Designing a minibinder against a Domibacillus AraC effector-binding domain-containing protein

Target, the AraC effector-binding domain-containing protein from Domibacillus (possibly one domain of it): MNPKIVDVRAVTVVGYEMSGTQEEIAALRPEWKERFLEAAGQIPEQTDGHLMDICLKRAGQLYTHCIAMEVNHIDIIPAGMSSLTIPAGSYALLEFHGEAEEVKYGFRSILTWAREHNVRLDANEFRIHVTVSDGHHHLYWRLADKRSEAIEEAV

Starting binder: MRELTAEERRAFARDKRRFLRRARRVLRLFRELRRADPEERAEIKKKVRIAMAVFDDVYNFMMVVHPGFPALDRLAEILDRIDPRFDKEMQ

All structures and binding outcomes here were computed, and none was measured.

1. Pro67Leu and Asp83Tyr, within the binding region of the binder, were predicted to strongly disfavor binding relative to the starting design, which remained the baseline. Pro67, in a loop, had only grazed target Arg115, while Asp83, in helix 3, had rested on target Tyr105 and formed a salt bridge with target Arg108. The candidate could not be placed reliably on the target. Tyrosine cannot replace aspartate's negative charge, a plausible cause, although removing proline may also have loosened the loop.

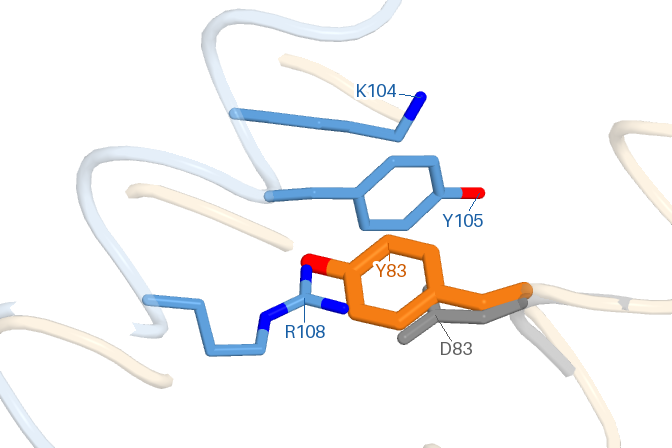
Asp83Tyr, with the old side chain gray, the new one orange, and target Lys104, Tyr105 and Arg108 blue. Each close-up shows one of several predicted models, with close polar atoms joined by dashes; the text goes by what most predictions agree on, which may be fewer bonds.

2. The way I see it, Ile50Val with Asp57Gly was a large predicted loss for binding, and both were discarded. In helix 2, Ile50 had lain against target Glu23, Ala26 and Ala27. Asp57 had contacted target Gln22, hydrogen-bonded to target Tyr63 and formed a salt bridge with target Arg127. No dependable complex emerged. Glycine offers no side chain and tends to destabilize helices, while the shorter valine may have packed less well.

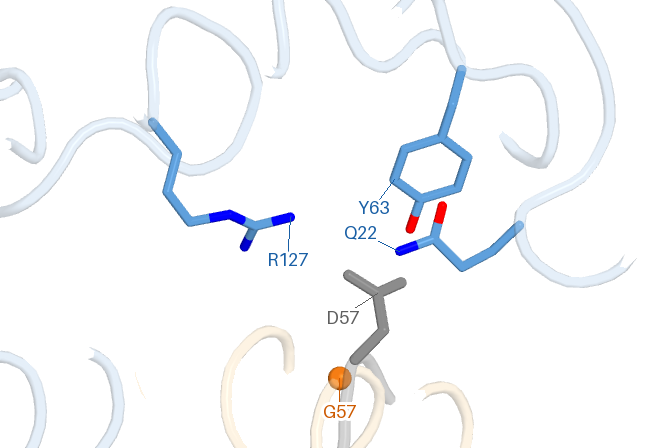
Asp57Gly beside target Gln22, Tyr63 and Arg127.

3. With Asp56Asn and Val65Phe in place, predicted binding fell sharply, so the baseline stood. Along helix 2, Asp56 had formed a salt bridge with target Arg108, and Val65 had just brushed target Ala123. The new binding arrangement was uncertain. Asparagine keeps aspartate's shape without its charge, which may have weakened the pairing, and phenylalanine may have been too bulky.

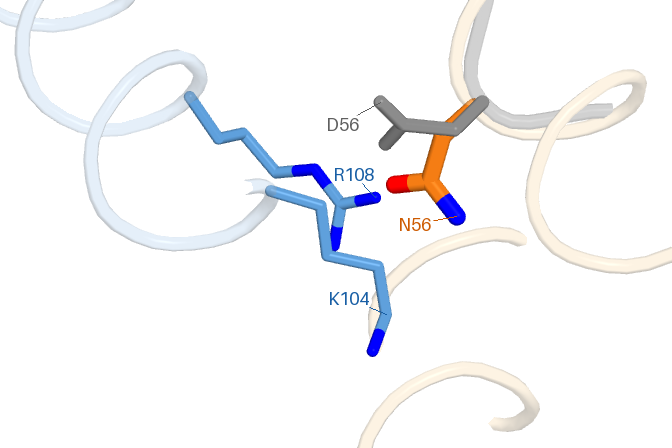
Asp56Asn near target Lys104 and Arg108.

4. Phe61His and Asp73Asn, on the binder's contact surface, were predicted to disfavor binding heavily and were dropped. Phe61, in helix 2, had leaned on target Arg58, and Asp73, in helix 3, had formed a salt bridge with target Arg115. Without a trustworthy complex, I can only infer that the smaller, more polar ring, the missing charge or both were responsible.

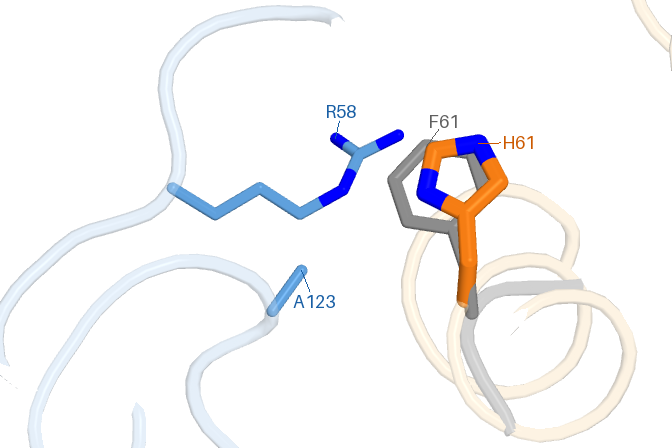
Phe61His beside target Arg58 and Ala123.

5. As I read it, Phe69Tyr with Asp73Gly was a major loss for modelled binding, leaving the baseline unchanged. The binder's loop residue Phe69 had lightly touched target Arg115, the salt-bridge partner of binder Asp73. The candidate found no convincing placement. Losing the charge at position 73 was shared with candidate 4, making it a reasonable suspect, though neither candidate isolated it.

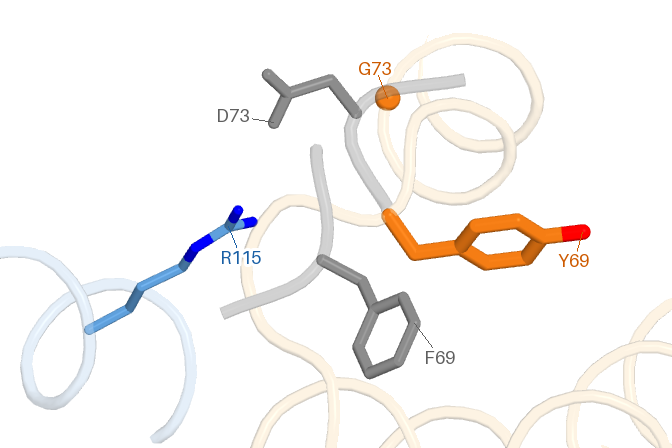
Phe69Tyr and Asp73Gly around target Arg115.

6. With Asp57Ala and Phe86Asn in place, computed binding dropped steeply, and neither was kept. Phe86, in helix 3, had rested against target Lys104, and the candidate's own contacts could not be established. Alanine suits a helix but cannot reproduce Asp57's bonds to target Tyr63 and Arg127. This suggested that position 57 needed more than helix stability, although the second swap may have contributed.

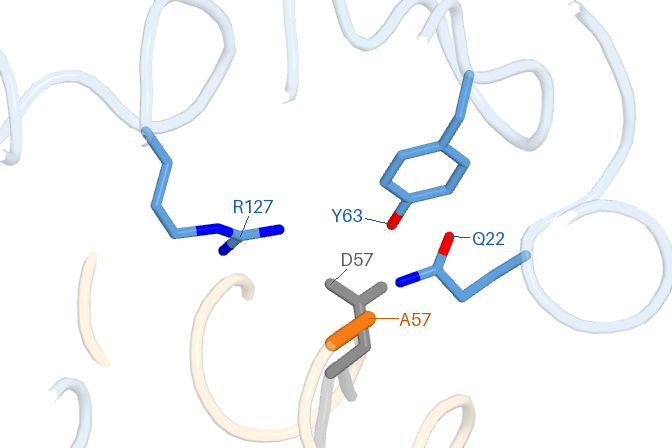
Asp57Ala facing target Gln22, Tyr63 and Arg127.

7. Glu40Asp and Asp57Gly, within the binder's second helix, were predicted to greatly disfavor binding and were set aside. No reliable bound structure resulted. Glu40 had made no lasting contact with the target, and its swap preserved charge, so removal of Asp57's hydrogen bond and salt bridge seemed the likelier cause.

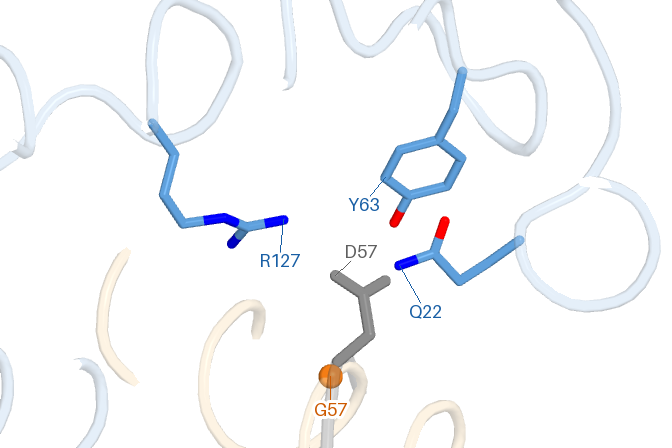
Asp57Gly with target Gln22, Tyr63 and Arg127.

8. To my eye, Phe30Ile with Phe61Tyr was a predicted gain for binding, and this candidate became the baseline. Position 30, in helix 1, had no persistent target contact before or after. Tyr61 preserved the packing against target Arg58 and also reached target Ala123. Tyrosine retains a flat ring suited to lying along arginine, and its hydroxyl extends its reach. That may explain the gain, though an indirect effect of binder Ile30 remained possible.

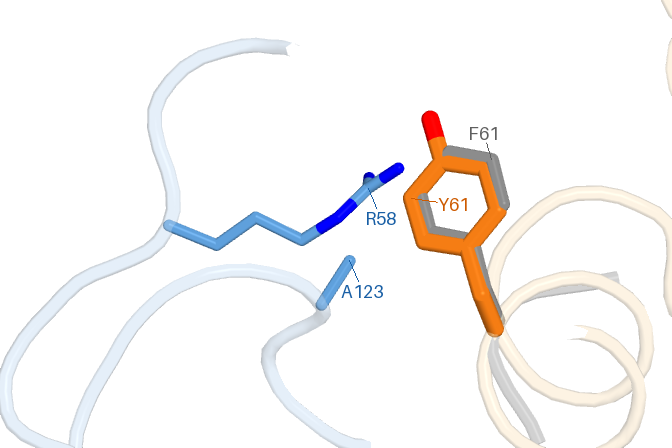
Phe61Tyr beside target Arg58 and Ala123.

9. With Tyr61Arg and Val65Ala in place, predicted binding fell far below the baseline, which was retained. Binder Tyr61 had contacted target Arg58 and Ala123, and binder Val65 had skimmed the latter. The candidate's position on the target was unresolved. Replacing an aromatic ring with a positive charge beside target Arg58 could have caused repulsion, and trimming Val65 may have added to the cost.

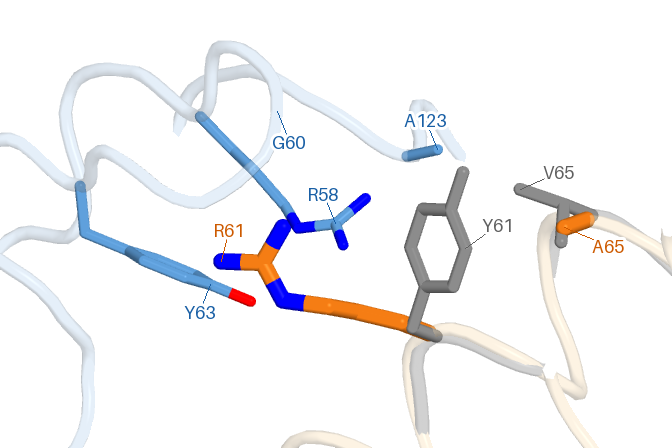
Tyr61Arg and Val65Ala near target Arg58, Gly60, Tyr63 and Ala123.

10. Asp57Gly and Tyr59Phe, within the binding region of helix 2, were expected to strongly disfavor binding and were not adopted. Tyr59 had packed against target Arg108 in the starting design but had no steady contact in this baseline. No credible complex was obtained. Losing Asp57's bonds to target Tyr63 and Arg127 probably mattered more than losing the tyrosine hydroxyl.

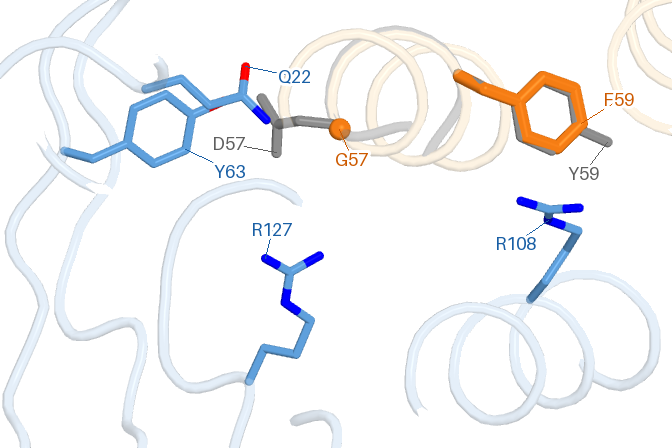
Asp57Gly and Tyr59Phe with target Gln22, Tyr63, Arg108 and Arg127.

11. The way I see it, Val26Ala with Asn60Ser was a gain for computed binding, and both entered the baseline. Position 26, in helix 1, held no stable target contact in either form. In helix 2, Asn60 had pressed against target Leu111, whereas serine only grazed target Leu111 and Trp141. Elsewhere, binder Asp83 gained a salt bridge with target Lys104. A smaller polar group beside these hydrophobic residues may have let the binder settle better, but neither swap was tested alone.

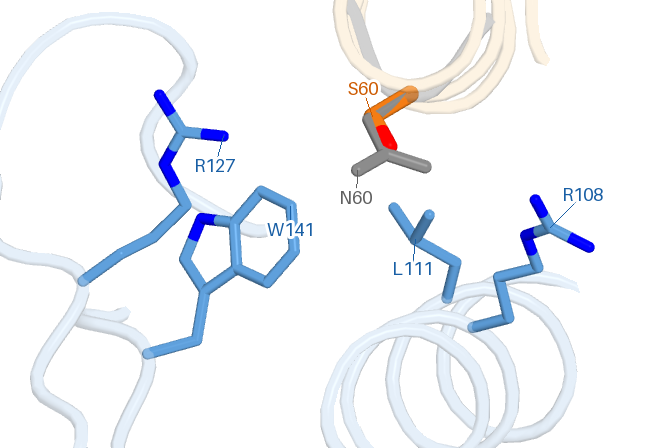
Asn60Ser among target Arg108, Leu111, Arg127 and Trp141.

12. With Val54Asn and Leu79Gln in place, modelled binding fell a long way, and the baseline held. Val54, in helix 2, had nestled against target Gln22 and Glu23, and Leu79, in helix 3, against target Arg108. The candidate had no well-defined binding mode. Even polar and charged side chains have carbon stems that hydrophobic residues can cover, and the new amides were presumably less suited to that job.

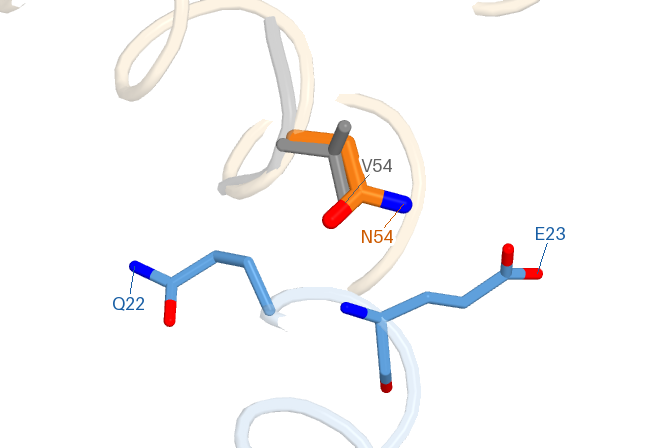
Val54Asn beside target Gln22 and Glu23.

13. Val48Ala and Pro84Arg, in the binder's helices 2 and 3 respectively, were predicted to favor binding, and both were carried forward. Neither position engaged the target consistently before or after, so the contacts did not explain the result. Alanine and arginine suit helices better than valine and proline do, which makes a steadier fold one possibility.

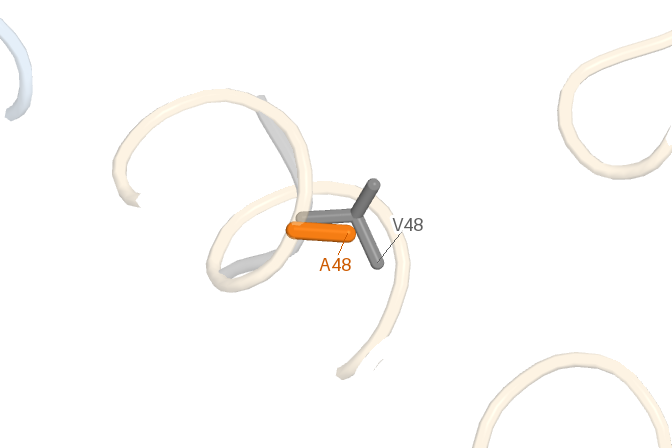
Val48Ala, with no target residue near enough to be drawn.

14. In my reading, Asp57Gly with Val64Ala was a severe predicted loss for binding, and both were rejected. Val64, in helix 2, had sat against a hydrophobic patch formed by target Leu121, Ala123 and Trp141. The candidate could not be positioned with any certainty. Shrinking valine probably sacrificed nonpolar packing on top of the polar bonds lost with Asp57.

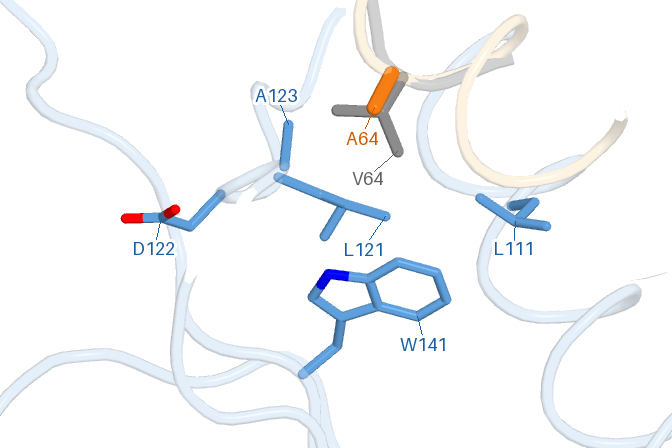
Val64Ala near target Leu111, Leu121, Asp122, Ala123 and Trp141.

15. With Arg9Lys and Val64Ala in place, predicted binding fell, so the baseline stayed. Position 9, in helix 1, had no regular target contact with either residue. Binder Ala64 still met target Ala123 but no longer reached target Leu121 or Trp141, the likely source of the decline. The loss was milder than in candidate 14, consistent with Asp57Gly having added harm there.

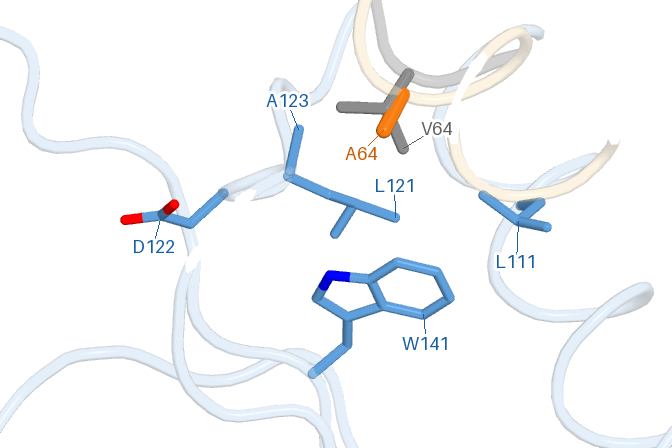
Val64Ala facing target Leu111, Leu121, Asp122, Ala123 and Trp141.

16. Arg25Lys and Val58Ile, in the binder's helices 1 and 2 respectively, had a roughly neutral predicted influence on binding and were not retained. Arg25 had only brushed target Glu23 in this baseline, whereas lysine formed a salt bridge with it. Position 58 made no sustained target contact either way. The bridge brought no evident net benefit, perhaps because pairing charges costs them favorable interactions with water.

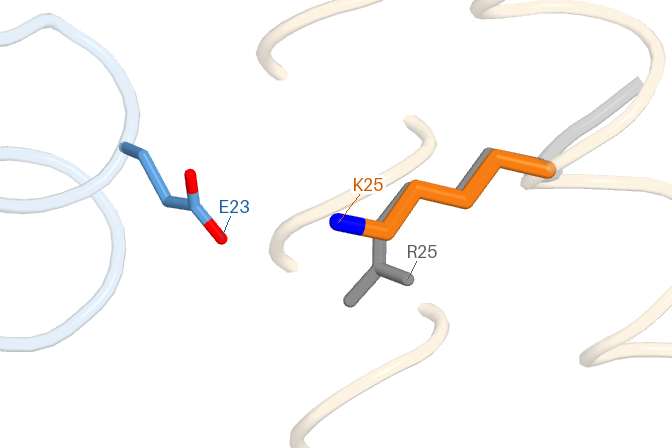
Arg25Lys beside target Glu23.

17. As I see it, Arg18Tyr with Val65Ala was a predicted loss for binding, and the baseline was kept. In helix 1, Arg18 had sat near the like-charged target Arg58, while tyrosine only skimmed target Gln22 and Gln61. Ala65 gave up a faint contact with target Ala123. Binder Asp83 gained a hydrogen bond to target Tyr105, but binder Tyr59 lost its packing against target Arg108, and binder Pro67 its backbone hydrogen bond to target Arg115. These losses may have outweighed any relief of repulsion.

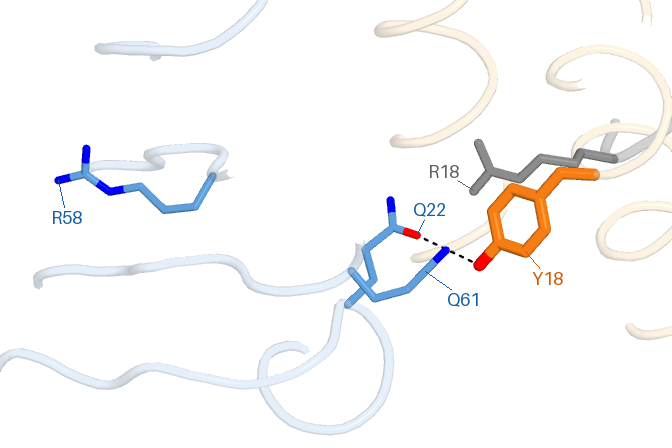
Arg18Tyr near target Gln22, Arg58 and Gln61.

The best design overall was candidate 13, carrying Val26Ala, Phe30Ile, Val48Ala, Asn60Ser, Phe61Tyr and Pro84Arg. It was predicted to bind far better than the starting design, with a confidently modelled interface.

Final binder: MRELTAEERRAFARDKRRFLRRARRALRLIRELRRADPEERAEIKKKARIAMAVFDDVYSYMMVVHPGFPALDRLAEILDRIDRRFDKEMQ

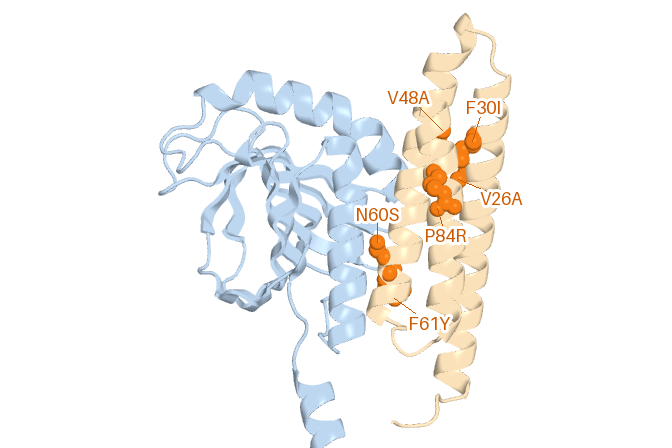
The whole final complex, with the target pale blue, the binder pale orange and side chains that differ from the start as orange spheres.

The predictions favored a binder whose helices 2 and 3 presented acidic side chains to the target's basic ones. Binder Asp57, bonded to target Tyr63 and Arg127, had the strongest support, since every candidate lacking it fared far worse. Binder Asp56 and Asp83 paired with target Arg108, binder Asp73 with target Arg115, and binder Asp83 and Asp87 with target Lys104. The binder's loop also held target Arg115 through backbone hydrogen bonds at Pro67 and Phe69.

Around these charges, the predictions favored hydrophobic side chains at binder positions 50, 54 and 79, and one at 64 large enough to reach target Leu121 and Trp141. They also favored tyrosine at 61 against target Arg58 and Ala123, and a small serine at 60. Because swaps came in pairs, each preference remains an inference. The changes to avoid, on this evidence, were neutralizing the interface aspartates, making the hydrophobic contacts smaller or polar, and putting histidine or a positive charge at position 61.